Side-chain swaps in a minibinder against small ribosomal subunit protein uS7c

A phenylalanine on a strand of small ribosomal subunit protein uS7c lay at the centre of the site, contacted by helices 2 and 3 of a 63-residue minibinder. All structures and outcomes described here were computed, and none was measured.

Target sequence: MSRRKLSKKRIFKKDPFYNNELIQIIINRIMKKGNKALARKIIYRSLKDIELVTKQDPIKIVEQAVSNVTPFVEIRSRRLGGSTTQIPVFINNERGVTLAIRWLFQASKNKAGNKYSIIKRLSSEIVNASNGMGEAIKKRDEMHRMAEANKTIVKYNVL

Starting binder: MNLEELKEELKGAKPEEMVYYFDILAKIKKNRKFDGKEISKEEADELAEIYNEVIERFYEEER

Structure prediction before any mutation:
């Protein structure tokens, strides 16, 4: 009988743990021109810290965190009769994931005092978000609340 | 009603009806179900695009 062969296909790049589509999206989203090595370093070390803290697969934790933070609706400003008003706009999953990643990263950068490294702050925010808590979750909830508050167009009745 | 009927209704929606369609779409985005049937990501995104096009018609860009 055939044995258990781990041929690996020989197409891994050095990080078999990071051959995940979401992780690549996160790296690309936080990467700025010329800083791909820094973005990878931040993400990889944050994943390691998540694993150490939670004793769970860090990829699953990140997937849960992003899923929890992903909005399905946002607010956009429009003009009517010289006035600015807000309307709800439904967004696809790709844009929602983009917003979620942005909010997770911004939340990790916004902590005062510079007491902890960006790596530790990011890992902590991701773990909190995976549990439905944290600043990124608050941002998603605020966006949803604003969309809900603006779902009625009643002041344009017959106009 | 089925998904195609919902799309056609939404395309002709009046301003006062948009709350109704917002609530339907929010449920679809949350649960991926409509009338007991599963809705794909692509179907939900298409419906969302129609909603967004309709709501934009009630507002005009200033020049």
């Amino acid at each position: 009988m055939s044995r258990r062969k781990l041929s690996k296909k020989r197409i891994f790049k050095k990080d078999p743990f990071y051959n995940n589509e979401l992780i690549q999206i996160i790296i690309n989203r936080i990467m700025k021109k010329g800083n791909k090595a820094l973005a990878r370093k931040i993400i990889y070390r944050s994943l390691k810290d998540i694993e150490l803290v939670t004793k769970q697969d860090p990829i699953k934790i990140v997937e849960q965190a992003v899923s929890n933070v992903t909005p399905f609706v946002e607010i956009r400003s429009r003009r009517l009769g010289g006035s600015t008003t807000q309307i709800p706009v439904f967004i696809n999953n790709e844009r929602g994931v983009t917003l979620a990643i942005r909010w997770l990263f911004q939340a990790s950068k916004n902590k005062a005092g510079n007491k902890y490294s960006i790596i530790k702050r990011l890992s902590s925010e991701i773990v909190n978000a995976s549990n439905g808590m944290g600043e990124a979750i608050k941002k998603r909830d605020e966006m949803h609340r604003m969309a809900e508050a603006n779902k009625t167009i009643v002041k344009y009745n017959v106009l | 009603m089925n998904l195609e009927e919902l799309k056609e209704e939404l395309k002709g929606a009046k301003p006062e009806e948009m709350v109704y369609y917002f609530d339907i779409l929010a449920k679809i985005k949350k649960n991926r179900k409509f009338d007991g049937k599963e809705i794909s990501k692509e179907e939900a995104d298409e419906l969302a695009e129609i909603y967004n096009e309709v709501i934009e018609r009630f507002y005009e860009e200033e020049r």

Below, positions up to 63 belong to the binder and higher ones, including that phenylalanine, F90, to the target. Each round was compared with the reference, the best design up to that point.

1. V19A+A26E+E62R changed two helix 2 residues, V19 against target K151 and T152 and A26 against F72, plus the unengaged E62 of helix 3. Predicted binding was greatly reduced. The binder docked differently, with A19 grazing R78, E26 on L80 and R62 on F72 and F90. Weaker nonpolar packing along helix 2 may have contributed.

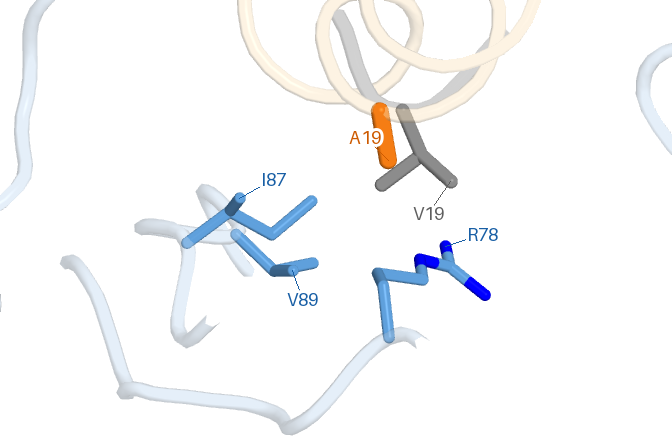
V19A near target R78, I87 and V89, with the old binder laid onto the new pose (old side chain gray, new orange, target blue). Each close-up shows one of several predicted models, with close polar atoms joined by dashes; the text goes by what most predictions agree on, which may be fewer bonds.

2. P15T+N52M+Y59N replaced P15, which grazed target I153, and two helix 3 residues: N52, hydrogen-bonded to the F90 backbone, and Y59, spanning R78, L80, T85, I87 and I153. The swaps were predicted to diminish binding sharply. No reliable pose emerged, plausibly because both the hydrogen bond and the broad aromatic contact were removed.

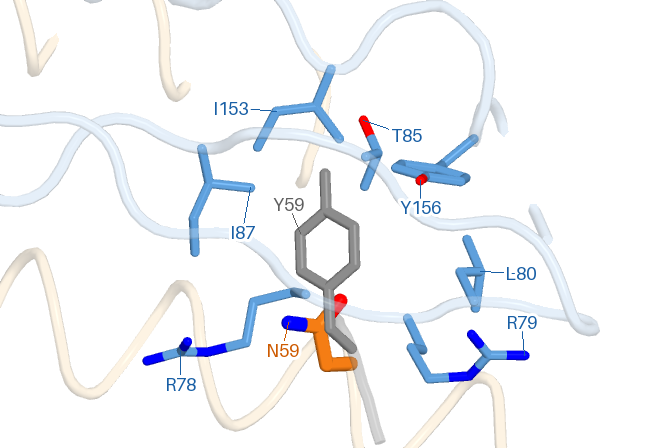
Y59N overlaid on the earlier pose, near target R78, L80, I87 and I153.

3. K29G+A44E+E62M removed a helix 2 lysine that touched target F72 and F90 and hydrogen-bonded to the I91 backbone; A44 and E62 had no steady partners. Predicted binding was improved, and this design became the reference. M62 lay against V154 and K155, while G29 only brushed F72 and E44 stayed free. The added nonpolar contact was the likeliest cause, though untested alone.

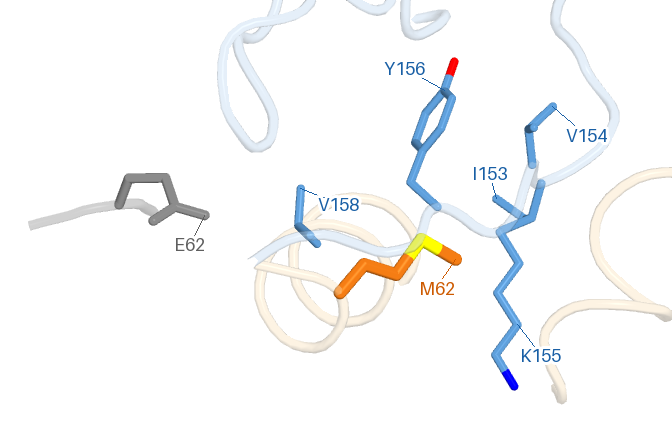
E62M near target V154, K155 and Y156, with the old binder laid onto the new pose.

4. L25M+K41R+I55V+E60D altered L25, on target F90, and I55, on I87, P88 and I153; K41 and E60 of helix 3 scarcely reached N93 and R78, respectively. The set was predicted to boost binding and was carried forward. R41 hydrogen-bonded to N93, D60 formed a salt bridge with R78, and M25 kept F90. The polar gains probably outweighed the lighter packing of V55, which retained only I153.

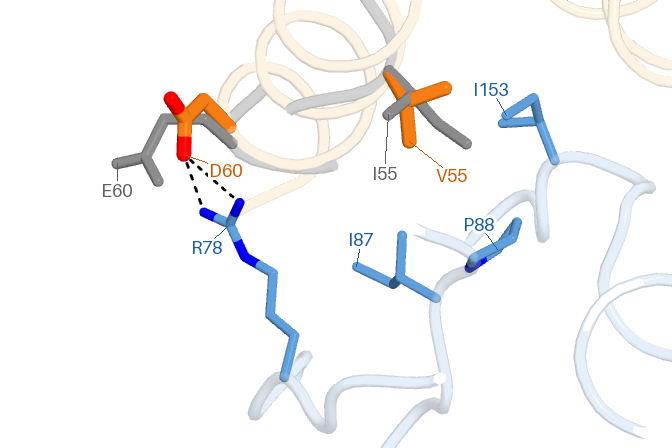
I55V+E60D with target R78, I87, P88 and I153.

5. P15D+V19M+D23Y+A48L changed P15, by now resting on target I153, V19 on K151 and T152, D23, salt-bridged to K151, and A48 on F90. Predicted binding was strongly reduced. D15 left the interface, but M19 met I153, Y23 hydrogen-bonded to E148 and K151, and L48 reached I91 and N92. The extra bulk may have disturbed the fit, since Y59 lost a hydrogen bond to the V154 backbone.

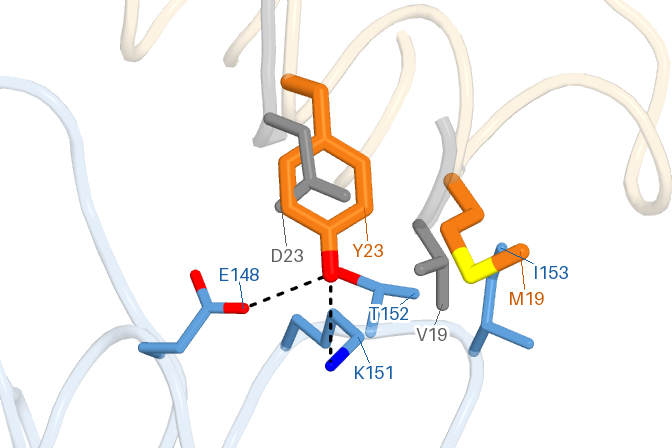
V19M+D23Y with target E148, K151, T152 and I153.

6. F22A+D23E+A48L truncated the helix 2 ring seated among target P88, F90, A147, E148 and K151, and enlarged the residues facing K151 and F90. A large reduction in predicted binding followed, with no dependable pose. An emptied pocket was a plausible cause, although A48L, shared with round 5, was also suspect.

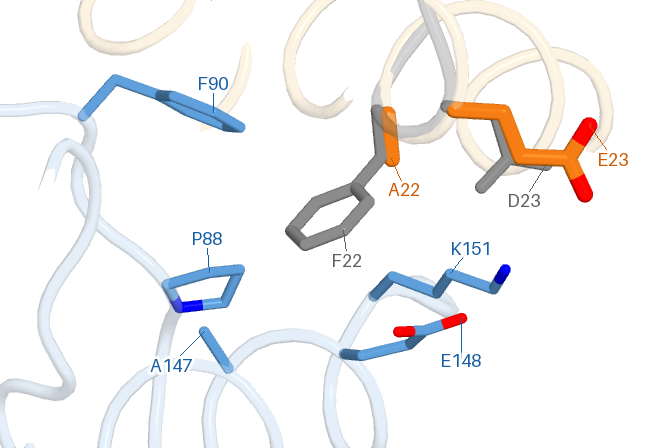
F22A+D23E overlaid on the earlier pose, near target P88, F90, E148 and K151.

7. A26P+Y51R+D60H replaced residues contacting target F72, F90 and R78, respectively. Predicted binding was severely diminished, and the binder could not be placed with confidence. Proline may have distorted helix 2, while arginine brought charge to a nonpolar contact and histidine removed an acidic partner of R78.

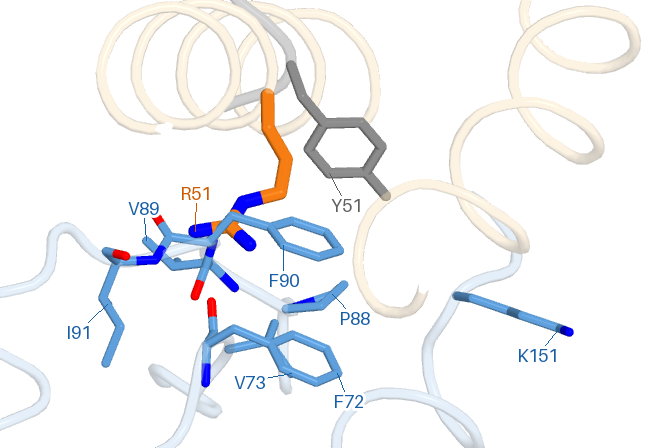
Y51R overlaid on the earlier pose, near target F72, P88 and F90.

8. V19I+A26L+Y59I enlarged V19, on target K151 and T152, and A26, on F72, and replaced the tyrosine that covered R78, L80, I87, I153 and V154. Predicted binding was reduced. In a shifted pose, I19 added K155 and L26 added E148, but I59 held only L80 and I87. Losing the tyrosine's reach and hydrogen bond may have outweighed those gains.

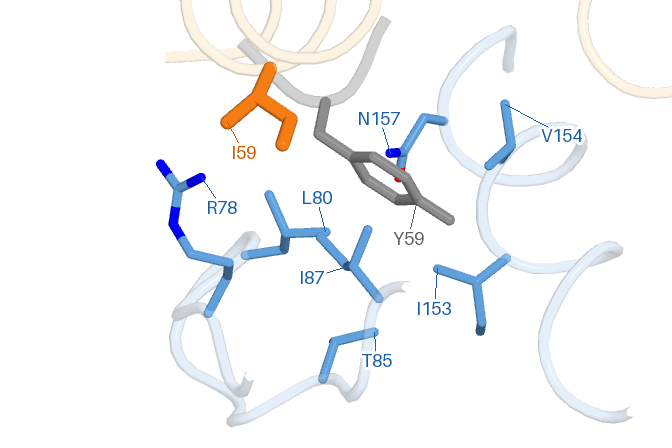
Y59I with target R78, L80, I87, I153 and V154.

9. M25L+K30R+Y59E+M62I changed the same tyrosine, along with M25 on target F90, K30 at the edge of F72, and M62 on V154, K155 and Y156. These swaps were predicted to diminish binding. The pose shifted, with R30 salt-bridged to E148, E59 to R78, and I62 touching only V158. The new charge pairs apparently did not repay the packing lost from I153 to Y156.

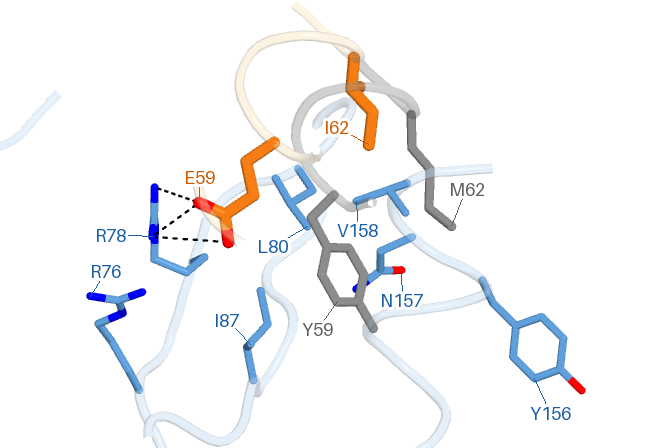
Y59E+M62I with target R78, L80, I87 and V158.

10. F22D+Y51H+Y59F altered three aromatic residues: F22 and Y51, both on target F90, and Y59, hydrogen-bonded to V154. Predicted binding was greatly reduced, and no pose was trustworthy. Aspartate in a largely nonpolar pocket beside the acidic E148 was the most obvious liability, though its effect was not isolated.

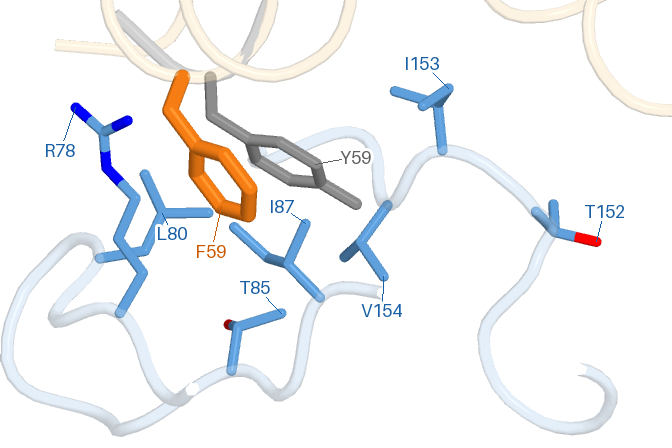
Y59F overlaid on the earlier pose, near target R78, L80, I87 and V154.

11. M25S+N52V+E56D+R63Y replaced M25 on target F90, N52 on V89 and the F90 backbone, and two neighbours of R78, the salt-bridged E56 and the like-charged terminal R63. The result was a steep reduction in predicted binding. The binder shifted, and none of the new residues made steady contact. Loss of the hold around F90 was a likely explanation.

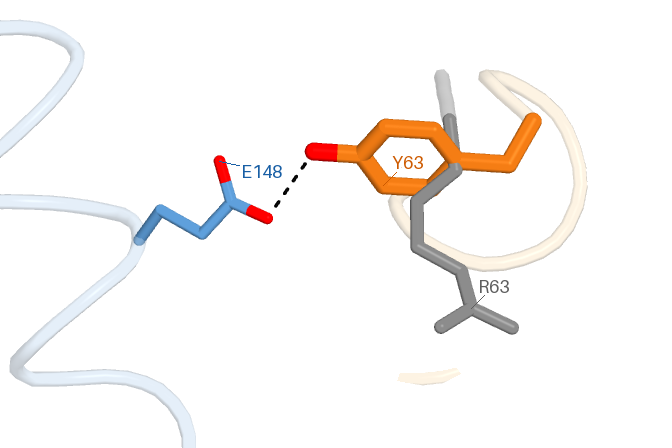
R63Y and target E148, with the old binder laid onto the new pose.

12. F22W+R41H+N52Q+Y59M exchanged the pocket phenylalanine and the residues hydrogen-bonded to target N93, F90 and V154. Predicted binding was essentially unchanged, and the reference was retained. Despite a shift, W22 kept most pocket contacts, H41 touched N93, Q52 preserved the F90 backbone bond, and M59 covered R78, L80 and I87. Broadly similar chemistry seemed sufficient in this combination.

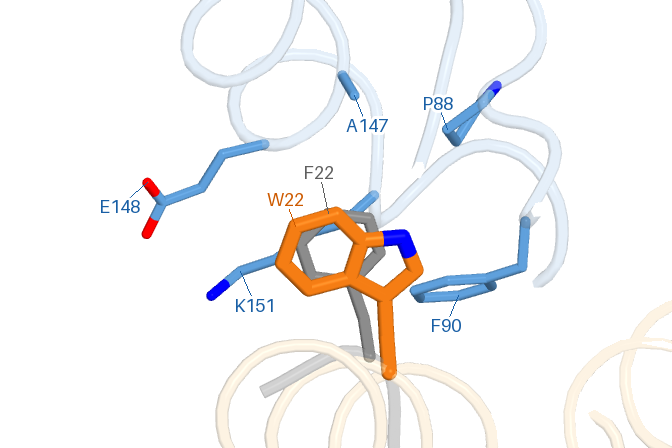
F22W with target P88, F90, A147, E148 and K151.

13. A26D+K30N+D45W+E56D changed A26 and K30 beside target F72, D45 on N92, and E56, paired with R78. Predicted binding stayed about level, and the swaps were not kept. D26 and N30 touched F72, D56 maintained the salt bridge, and W45 spread across N92, N93 and E94. R41 lost N93, suggesting that one contact was traded for another.

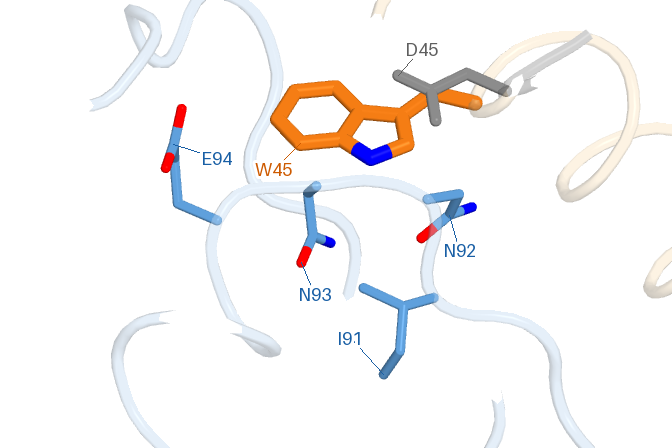
D45W with target I91, N92, N93 and E94.

14. F22R+D45S+Y51F altered both rings on target F90 and the aspartate on N92. Predicted binding was sharply diminished. The binder adopted another pose, with R22 on N157 and L159, F51 on F90 and Y156, and S45 disengaged. The pocket probably accommodated a charged side chain poorly, even with E148 nearby.

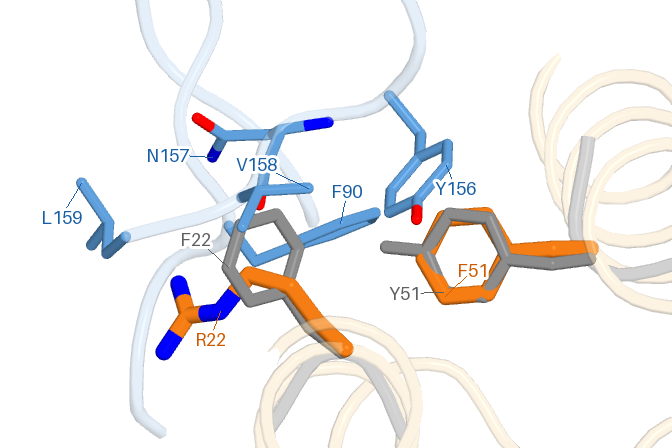
F22R+Y51F near target F90, Y156, N157 and L159, with the old binder laid onto the new pose.

15. G29R+R41I+Y59L replaced the glycine skimming target F72 and the residues hydrogen-bonded to N93 and V154. The combination reduced predicted binding. R29 contacted F72 and bonded to the I91 backbone, I41 touched N93, and L59 kept R78, L80 and I87. Two lost hydrogen bonds and the shorter reach at position 59 may have cost more than R29 returned.

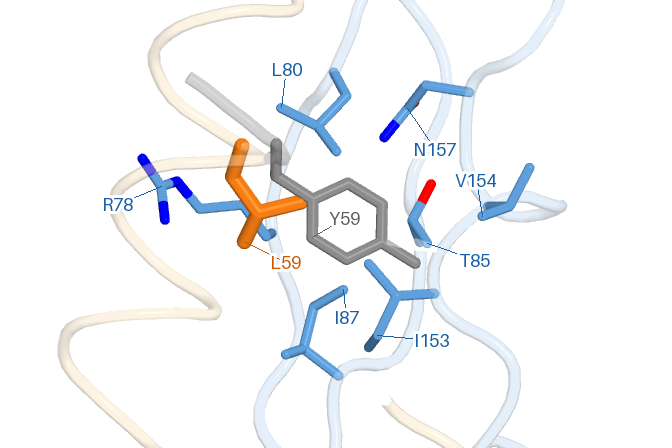
Y59L with target R78, L80, I87, I153 and V154.

16. M18F+E56D+D60N changed M18 of helix 2, on target I153, and both acids paired with R78. Predicted binding was diminished. F18 stayed on I153 and D56 kept its salt bridge, whereas N60 offered only a hydrogen bond. The missing charge may have mattered, as may the lost contacts of P15 with I153 and M62 with K155.

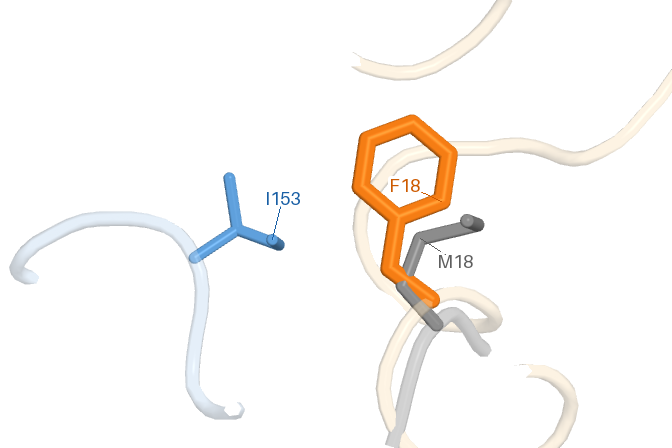
M18F with target I153.

The best design was that of round 4, carrying L25M+K29G+K41R+A44E+I55V+E60D+E62M. Its predicted binding was greatly improved over the start, and its interface was modelled with confidence.

Final binder: MNLEELKEELKGAKPEEMVYYFDIMAKIGKNRKFDGKEISREEEDELAEIYNEVVERFYDEMR

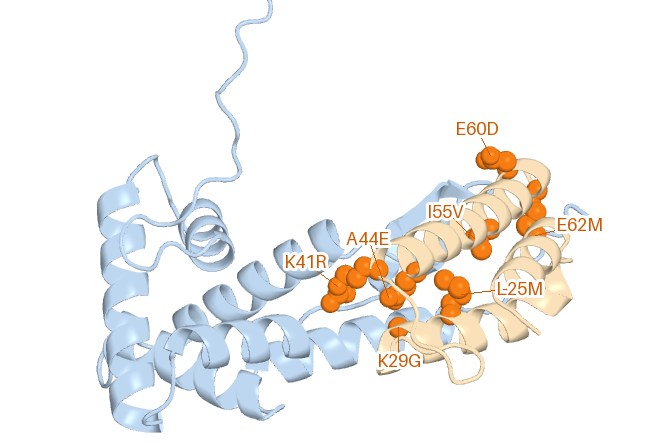
The final complex, with the target pale blue, the binder pale orange and side chains differing from the start as orange spheres.

Overall, the predictions favored a nonpolar core around target F90, although swaps were always grouped and individual preferences remained inferences. That core comprised an aromatic residue at binder position 22 (phenylalanine or tryptophan), methionine or leucine at 25, a small alanine at 48 and tyrosine at 51. An amide at 52 supplied a hydrogen bond to the F90 backbone.

Around the core, they favored P15 and M18 against target I153, methionine at 62 along V154 to Y156, acids at 56 and 60 facing R78, and arginine at 41 reaching N93. Tyrosine gave the widest coverage at 59, where only methionine appeared in a variant without a predicted loss. The changes to avoid were a small or charged residue at 22, added bulk at 48, loss of the amide at 52, shorter side chains at 59 and proline in the middle of helix 2.